Antibody Fv variants against a sigma factor 70 region 4 domain protein

The target is RNA polymerase sigma factor 70 region 4 type 2 domain-containing protein.

Target sequence: MTEATDLAARAGDRDPRVGLRAVAALRRLLEQLEAVQVRSARVHGWSWQEIAAELGVSRQAVHKKHGRH

Starting Fv, numbered sequentially along each chain: VH: QVQLQESGAGLVKPSETLSLTCGVAGGSYSVYEDSWIRQPPGKGLEWIGEIDDDGITEYNPSLKSRVTISVDTSKSQFSLKLSSVTAADTAVYYCARLVYSEDTNEYESYWGQGTLVTVSS VL: DIQMTQSPSILSASVGDRVTITCRASQSINNGLAWYQQKPGKAPTLVIYDASNLASGVPSRFSGTESGTEFTLTISSLQPDDFATYYCQQEFRTPFTFGQGTKLEIK

Predicted starting complex, target first:
């Protein structure tokens, strides 16, 4: 949690070098968290439709990104 | 082109276990869900449960205590076991595969022809 | 469990008619709704997935729409091959329940 809060603060930095590095790190962190939550949802019996709805993406997008992972 | 075929005993005695196997031929898909559906004669469809390409199972809560779905990937088969059957379990049993085709970006659903299982003494 | 209520139970129509079959979900299912066609003695076949997407090989006279928890299958001009029983199925949350079916009969 502290890492995510710190990165979010830096992503708004006036220095674009600091800001862009923080944006890239946040993207990596979000990808890891998304993968964890998608796996957890599947284990809890969530359909791919239900996961896609919560993520605000299409079922096809979820399948391409998280199917067989 | 995916082809599914149910096999197993068509007559099962009350209190025994119904056991069916679905053979899957053709097609090679990375994302799919395999399911069992049943239909009592002259009635509607009931989803029994599924097993997906990751081996995750889900069962209809009304049957959950009695149902097991499993896969044998070496034989391209998946199976249904339903324990402690009664006359209420008499139905046509279908196996089905829902696939996502990355080539077409579409979903395809393939069903076996169905097999009648009668529960009777 | 999410209940799916189909109407009508029986629909009589003539070749060339436009027909509409409705399915209502007991709660939100997003677009997670499939339509199946079943002919006597045969397995169901997929017509529509994700509420509005035409399945492979299905004629363009079939279409699906959604509004909230109400889903509609439309056949714009009935052909003889279309007389069958139609089922909706929600695919949003297990158990993936079916509607009770609509028998489409020749008038």
């Amino acid at each position: 949690m502290t890492e995510a809060t710190d990165l979010a603060a830096r992503a708004g930095d006036r220095d674009p070098r600091v800001g862009l590095r923080a944006v890239a790190a946040l993207r990596r962190l979000l990808e890891q968290l998304e993968a964890v939550q998608v796996r957890s949802a599947r284990v809890h019996g969530w359909s791919w439709q239900e996961i896609a709805a919560e993520l605000g993406v299409s079922r096809q997008a979820v399948h391409k990104k998280h199917g067989r992972h | 082109q995916v082809q599914l075929q149910e096999s197993g005993a068509g007559l099962v005695k009350p209190s025994e276990t119904l056991s069916l196997t679905c053979g899957v031929a053709g097609g090679s898909y990375s994302v799919y869900e395999d399911s069992w559906i049943r239909q009592p004669p002259g009635k509607g469809l009931e989803w029994i449960g599924e097993i997906d390409d990751d081996g995750i199972t889900e069962y209809n809560p009304s049957l959950k205590s009695r149902v097991t779905i499993s896969v044998d990937t070496s034989k391209s088969q998946f199976s249904l076991k339903l324990s402690s059957v009664t006359a209420a379990d008499t139905a046509v049993y279908y196996c089905a595969r829902l696939v996502y085709s990355e080539d077409t970006n579409e979903y395809e659903s393939y069903w076996g022809q169905g097999t009648l299982v009668t529960v009777s003494s | 469990d999410i209940q799916m209520t189909q109407s009508p139970s029986i629909l009589s129509a003539s070749v060339g008619d436009r027909v509409t079959i409705t399915c209502r979900a007991s709660q939100s299912i997003n677009n997670g709704l499939a339509w199946y066609q079943q002919k006597p003695g045969k397995a169901p076949t997929l017509v529509i997935y994700d509420a509005s997407n035409l399945a492979s090989g299905v004629p363009s006279r079939f279409s699906g729409t959604e509004s909230g928890t109400e889903f509609t299958l439309t056949i714009s001009s009935l052909q003889p091959d279309d007389f069958a029983t139609y089922y909706c199925q929600q695919e949003f949350r297990t158990p993936f329940t079916f509607g009770q079916g609509t028998k489409l009969e020749i008038k």

All structures and binding effects here are computed predictions that experiments would have to confirm.

Trial 1 changes VH D to Y at position 54, in CDR-H2, where the aspartate only grazes target R68. The modelled interaction gets weaker, so the starting design remains the parent sequence. The variant cannot be placed reliably on the target, leaving its contacts unknown. A bulky ring may be hard to accommodate at this edge of the site.

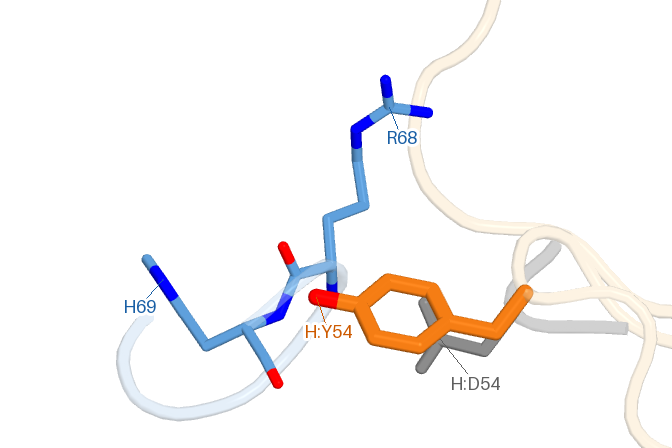
VH D to Y at position 54, laid onto the parent pose near target R68 and H69, with the old side chain gray, the new one orange and target residues blue. Each close-up shows one of several predicted models, with close polar atoms joined by dashes; some don't hold up in repeat predictions, and the text doesn't count them.

Trial 2 combines VH Y to D at position 29 with VL G to L at position 32 and R to L at position 93. VH Y29 has no steady target contact, VL G32 brushes target Q49, and VL R93 forms a salt bridge with target E50. Together the replacements weaken the modelled interaction and are dropped. No dependable pose emerges. Leucine cannot keep the salt bridge, which is a plausible cause, although the other replacements may contribute.

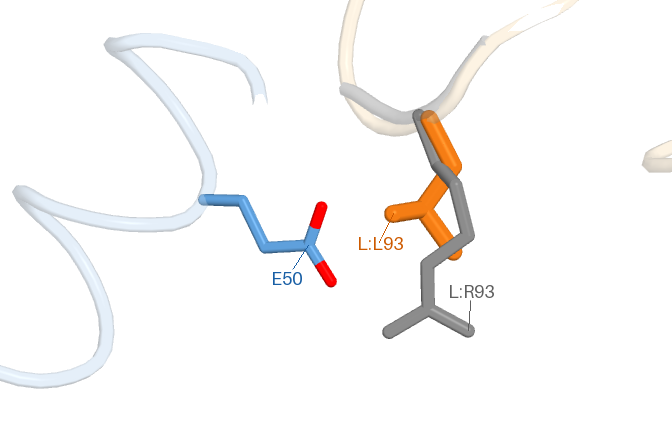
VL R to L at position 93, laid onto the parent pose beside target E50.

Trial 3 makes three VH replacements: D to S at position 53, D to S at position 54 and S to D at position 101. VH D53 rests against target R68, VH D54 just reaches it, and VH S101 has no lasting contact. The modelled interaction gets stronger, and this variant becomes the parent sequence.

VH S53 now lightly touches target G67, and VH S54 skims target R39 and H69. Target R68 gains packing from VH V31 and a salt bridge from VH E102. VH E33 trades its salt bridge with target R42 for a hydrogen bond to target H63, while VH E58 loses its hydrogen bond to the target G45 backbone. The smaller, neutral serines may let the loops settle differently around R68, but no single replacement can be credited.

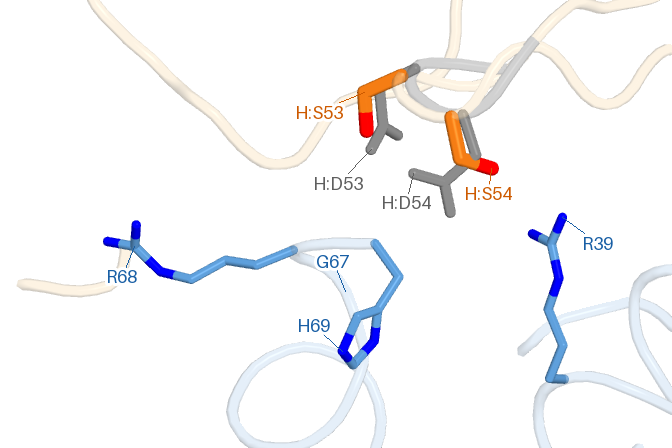
VH D to S at positions 53 and 54, with target R39, G67, R68 and H69.

Trial 4 takes VH Y to F at position 107, along with VL N to D at position 53 and F to Y at position 92. VH Y107 lies against target R59, Q60 and H63, hydrogen bonding to H63 and to the backbone of the other two. VL N53 grazes target Q60. VL F92 contacts target Q49 and E50, and its backbone hydrogen bonds to target S47. The modelled interaction is much weaker, and the parent sequence stays. With no trustworthy pose the cause is uncertain, though phenylalanine lacks the hydroxyl that probably anchors Y107.

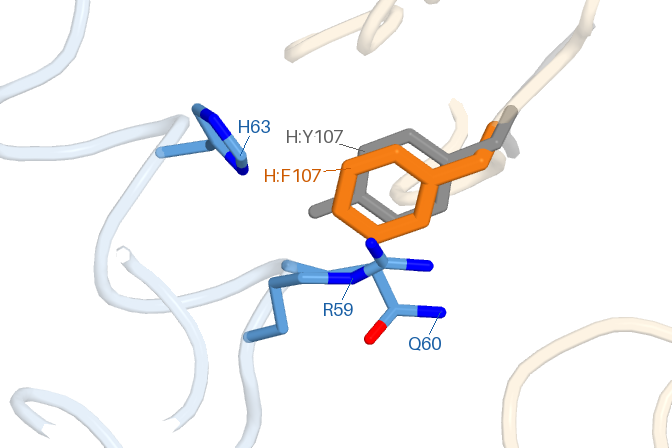
VH Y to F at position 107, overlaid on the parent pose with target R59, Q60 and H63.

Trial 5 introduces VH I to H at position 56 and Y to W at position 100, plus VL E to A at position 91. VH I56 leans on target R42, VH Y100 covers target Q60, H63 and K64, and VL E91 forms a salt bridge with target R59. This set greatly weakens the modelled interaction and is not kept. The new contacts cannot be assigned reliably. Losing the charge pair, crowding the target helix with tryptophan or putting a polar ring beside R42 could each be responsible.

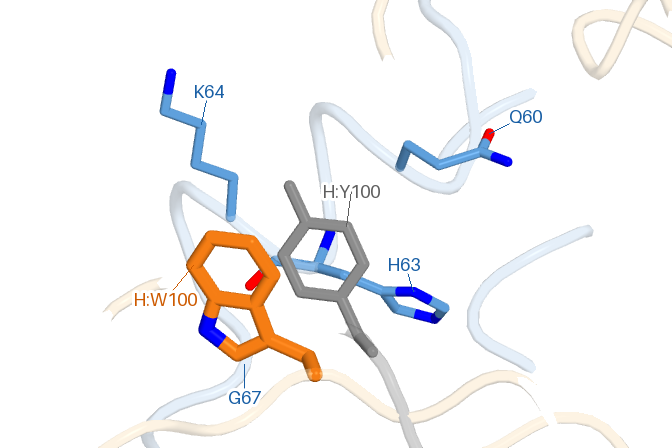
VH Y to W at position 100, with target Q60, H63, K64 and G67.

In trial 6, the replacements are VH E to W at position 33 and D to M at position 52, with VL N to T at position 31. VH E33 hydrogen bonds to target W48 and H63, VH D52 makes a salt bridge with target R42, and VL N31 hydrogen bonds to target Q49. The result is a far weaker modelled interaction, leaving the parent sequence in place. No clear binding arrangement is predicted. Exchanging acidic groups for large hydrophobic ones probably deprives the target of polar partners, though the effects are not separated.

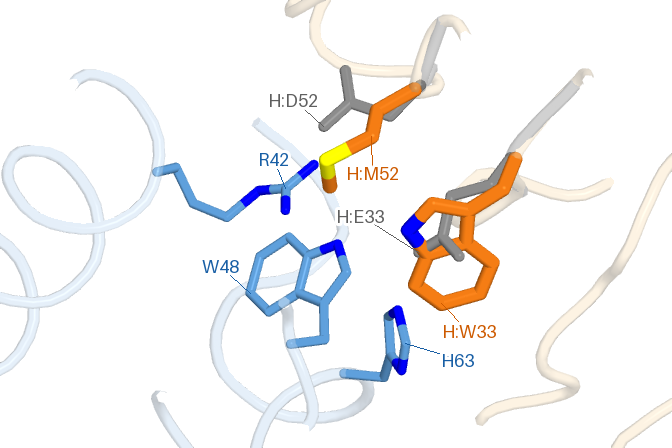
VH E to W at position 33 and D to M at position 52, on the parent pose with target R42, W48 and H63.

Trial 7 changes VH S to M at position 30, I to D at position 56 and Y to Q at position 100. VH S30 brushes target G67 and R68, VH I56 contacts target R42, and VH Y100 lies along target Q60, H63 and K64. The modelled interaction gets much weaker, and the set is discarded. The pose is too uncertain to read. As in trial 5, I56 and Y100 change together, so the fit of either or both may matter.

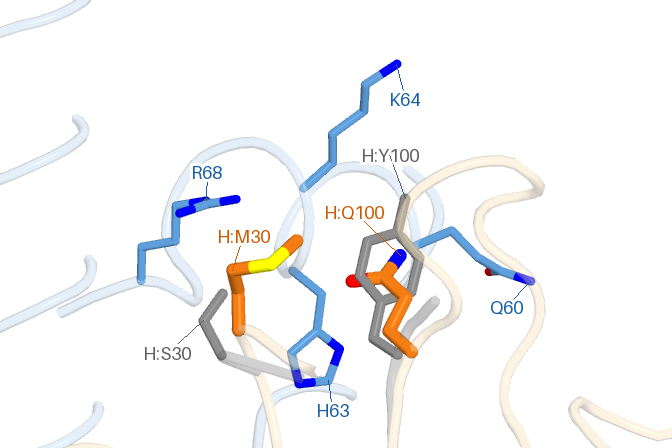
VH Y to Q at position 100 and S to M at position 30, on the parent pose with target Q60, H63, K64 and R68.

Trial 8 tests VH D to S at position 52, where the aspartate forms a salt bridge with target R42. This alone makes the modelled interaction far weaker, so D52 stays. The variant has no reliable placement. Serine is polar but shorter and uncharged, which suggests that this part of the target helix needs a negative charge within reach of its arginine.

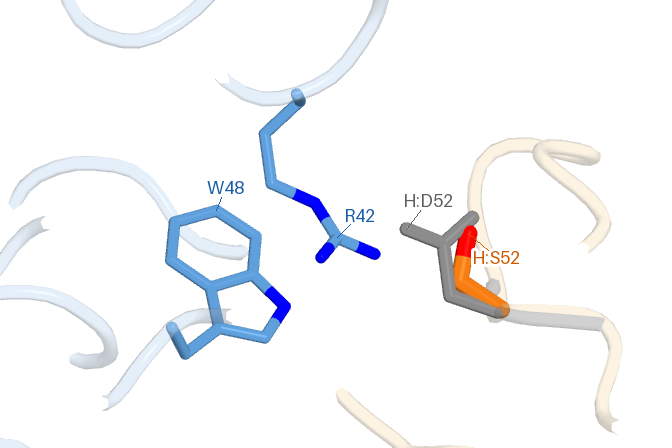
VH D to S at position 52, laid onto the parent pose with target R42 and W48.

Trial 9 changes VH E to I at position 58, a CDR-H2 residue that rests on G45 in a target loop. The modelled interaction becomes much stronger, and the replacement joins the parent sequence. VH I58 still sits on G45, while VH E33 gains packing against target W48 and H63 and VH E50 gains a salt bridge with target R42. Glycine leaves its backbone exposed, and a nonpolar side chain may cover it at less cost than a carboxylate that has already lost its hydrogen bond there. Removing a charge may also ease repulsion among nearby VH acids.

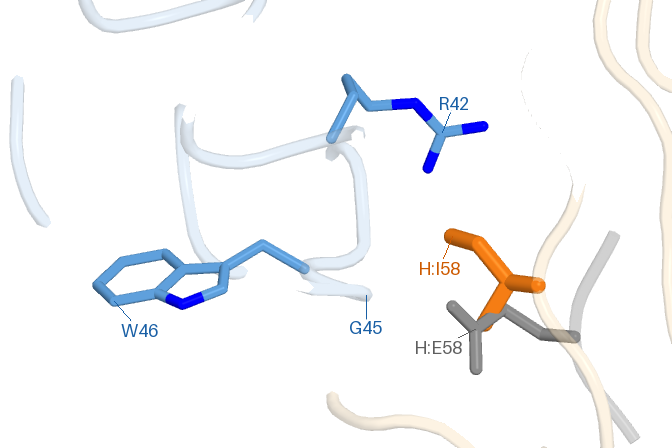
VH E to I at position 58, with target R42, G45 and W46.

Trial 10 combines VH V to F at position 31 with VL E to D at position 91 and R to N at position 93. VH V31 contacts target H63, G67 and R68, while VL E91 and R93 form salt bridges with target R59 and E50, respectively. The modelled interaction weakens sharply, and none is carried forward.

VH F31 lies against target W48, H63 and G67. VL D91 keeps the salt bridge and adds a hydrogen bond to target Q49, whereas VL N93 touches and hydrogen bonds to target E50 without pairing its charge. VH E33 loses its hold on target H63, and VH Y107 its bond to the target Q60 backbone. The missing positive charge and displacement by the larger ring are both plausible causes.

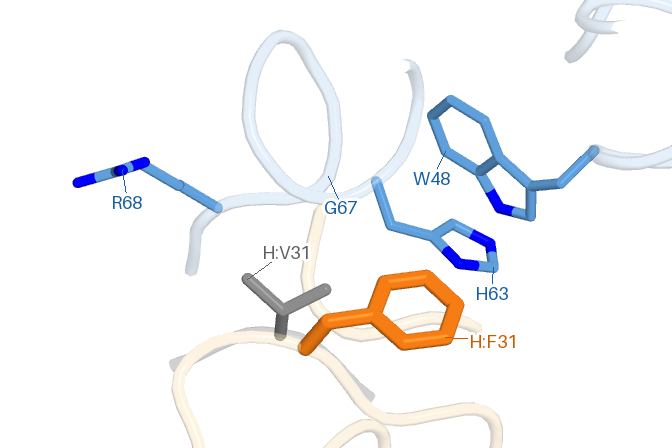
VH V to F at position 31, with target W48, H63, G67 and R68.

Trial 11 brings together VH N to T at position 105 and Y to W at position 107, and VL F to L at position 92. VH N105 touches target Q60, VH Y107 packs and hydrogen bonds along target R59, Q60 and H63, and the VL F92 ring covers target Q49, E50 and A53. A much weaker modelled interaction follows, and the parent sequence is retained.

VH T105 has no steady contact, and VH W107 keeps only the packing against R59 and Q60. VL L92 retains the backbone hydrogen bond to target S47 but covers only target E50. Elsewhere VH V31 shifts from target G67 and R68 to K64, target W48 switches its hydrogen bond from VH E33 to VH D52, and VH S54 gains a backbone bond to G67. These rearrangements apparently do not make up for the lost tyrosine bonds and reduced packing.

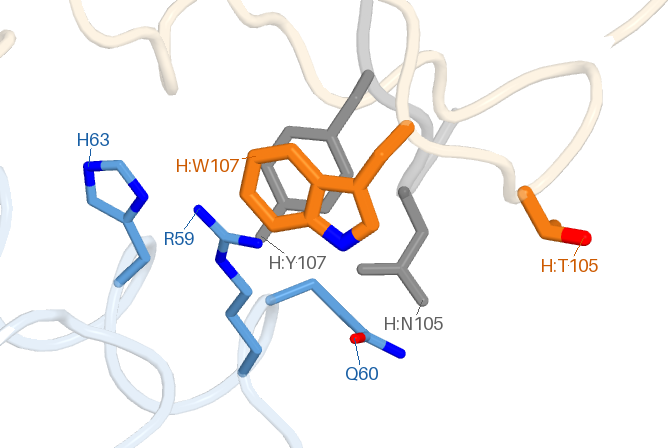
VH Y to W at position 107 and N to T at position 105, with target R59, Q60 and H63.

Trial 12 changes VL R to G at position 93, in CDR-L3, where the arginine lies against target E50 and forms a salt bridge with it. The modelled interaction gets far weaker, and R93 is kept. No credible pose results. Glycine removes both charge and side-chain packing, and it may also loosen the loop.

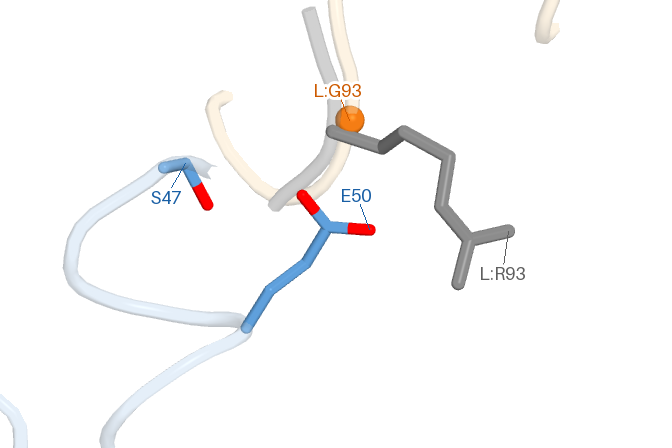
VL R to G at position 93, on the parent pose with target S47 and E50.

Trial 13 tests VL R to S at position 93, replacing the same partner of target E50. Here too the modelled interaction is far weaker than that of the parent sequence, which stands. The complex again cannot be modelled with confidence. Since serine is less flexible than glycine, loop mobility alone is an unlikely explanation. Leucine, asparagine, glycine and serine all lack arginine's reach and positive charge.

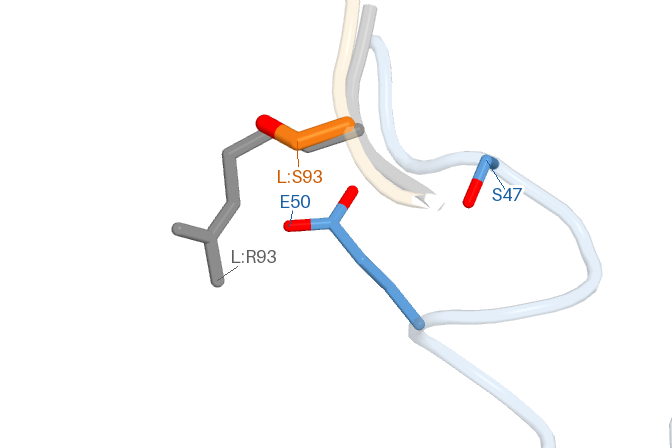
VL R to S at position 93, on the parent pose with target S47 and E50.

Trial 14 changes VL F to Y at position 96, whose ring sits against target S47. The modelled interaction is about the same, and the replacement is not adopted. VL Y96 keeps that contact, and VH S30 gains a hydrogen bond to target R68. The shared ring probably does the work, with the hydroxyl merely tolerated.

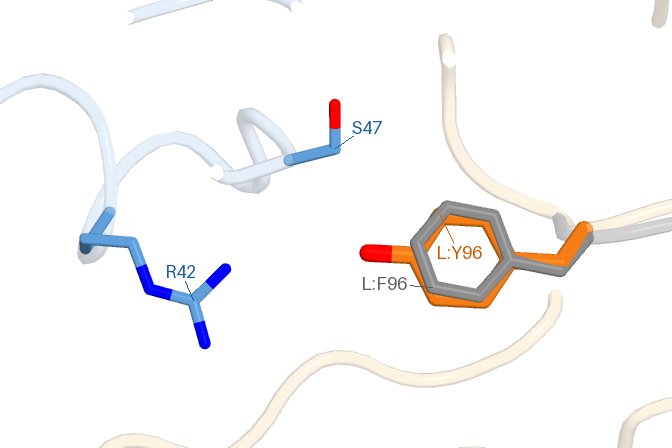
VL F to Y at position 96, with target R42 and S47.

Trial 15 takes VH L to N at position 98, a CDR-H3 residue in marginal contact with target R59. This leaves the modelled interaction essentially unchanged, and the parent sequence keeps leucine. VH N98 makes no steady target contact, and VH E33 loses its packing against target H63. Position 98 seems to contribute little directly.

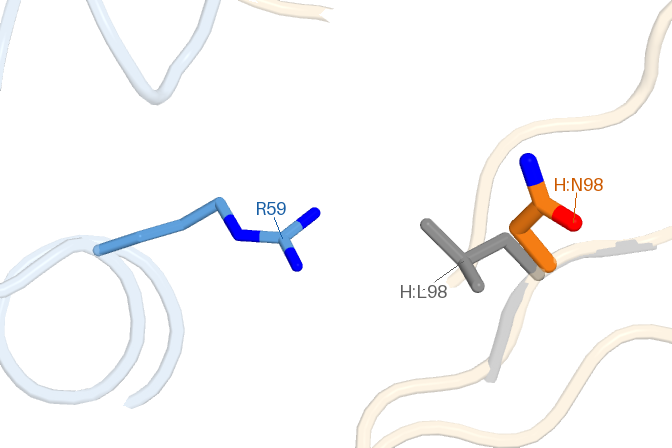
VH L to N at position 98, with target R59.

Trial 16 changes VL G to R at position 32, in CDR-L1, where the glycine just reaches target Q49. The modelled interaction becomes much weaker, so glycine stays. VL R32 presses against target Q49 and R59, bringing positive charges close together. VH Y107 gains a hydrogen bond to R59 but loses the one to the target Q60 backbone. Packing is also lost between VH E33 and target W48, and between VH Y100 and target H63. Repulsion and crowding are the likely causes, and crowding would also fit the leucine in trial 2.

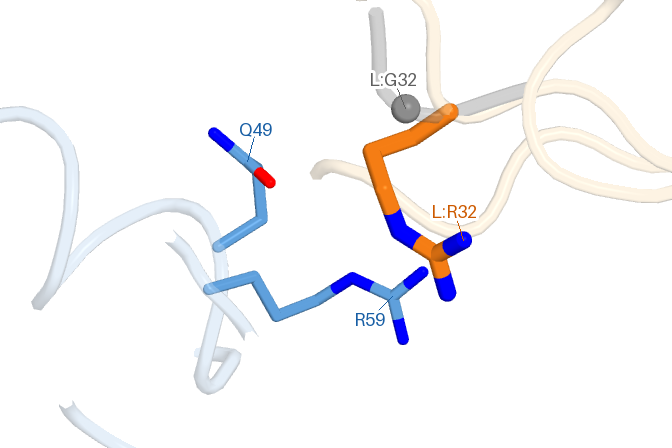
VL G to R at position 32, with target Q49 and R59.

The best design is the one from trial 9, carrying VH S53, S54, I58 and D101. Its modelled interaction is much stronger than that of the starting Fv, and its interface is predicted with moderate confidence.

Final sequence: VH: QVQLQESGAGLVKPSETLSLTCGVAGGSYSVYEDSWIRQPPGKGLEWIGEIDSSGITIYNPSLKSRVTISVDTSKSQFSLKLSSVTAADTAVYYCARLVYDEDTNEYESYWGQGTLVTVSS VL: DIQMTQSPSILSASVGDRVTITCRASQSINNGLAWYQQKPGKAPTLVIYDASNLASGVPSRFSGTESGTEFTLTISSLQPDDFATYYCQQEFRTPFTFGQGTKLEIK

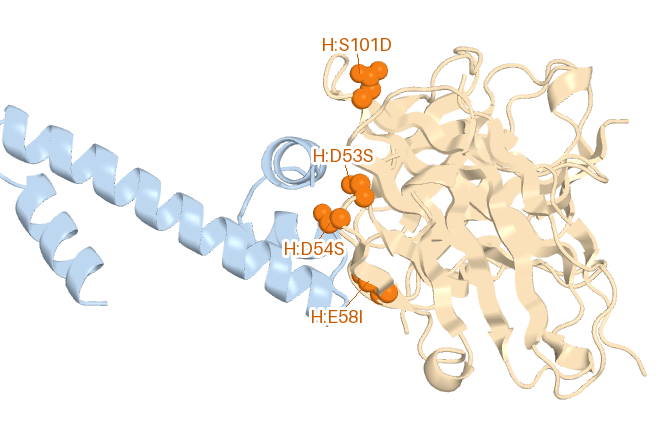
The whole final complex, with the target pale blue, the binder pale orange and side chains that differ from the start as orange spheres.

The predictions favor a binder that meets this target's charged residues with opposite charges. Single replacements give the clearest support for aspartate at VH 52, facing target R42, and arginine at VL 93, facing target E50. In the final model VH E50 also pairs with R42, VL D50 and E91 with target R59, and VH E102 with target R68. Over target G45, nonpolar isoleucine at VH 58 is strongly preferred to glutamate.

Combined replacements suggest, less directly, keeping tyrosines at VH 100 and 107 along the target helix from R59 to K64, glutamate at VH 33 beside target W48 and H63, isoleucine at VH 56 against target R42, and phenylalanine at VL 92 over target Q49, E50 and A53. Small serines appear to suit VH 53 and 54, and either phenylalanine or tyrosine serves at VL 96. The predictions disfavor neutralizing VH D52 or VL R93, placing a large ring at VH 54, and putting a bulky positive side chain at VL 32 next to target R59.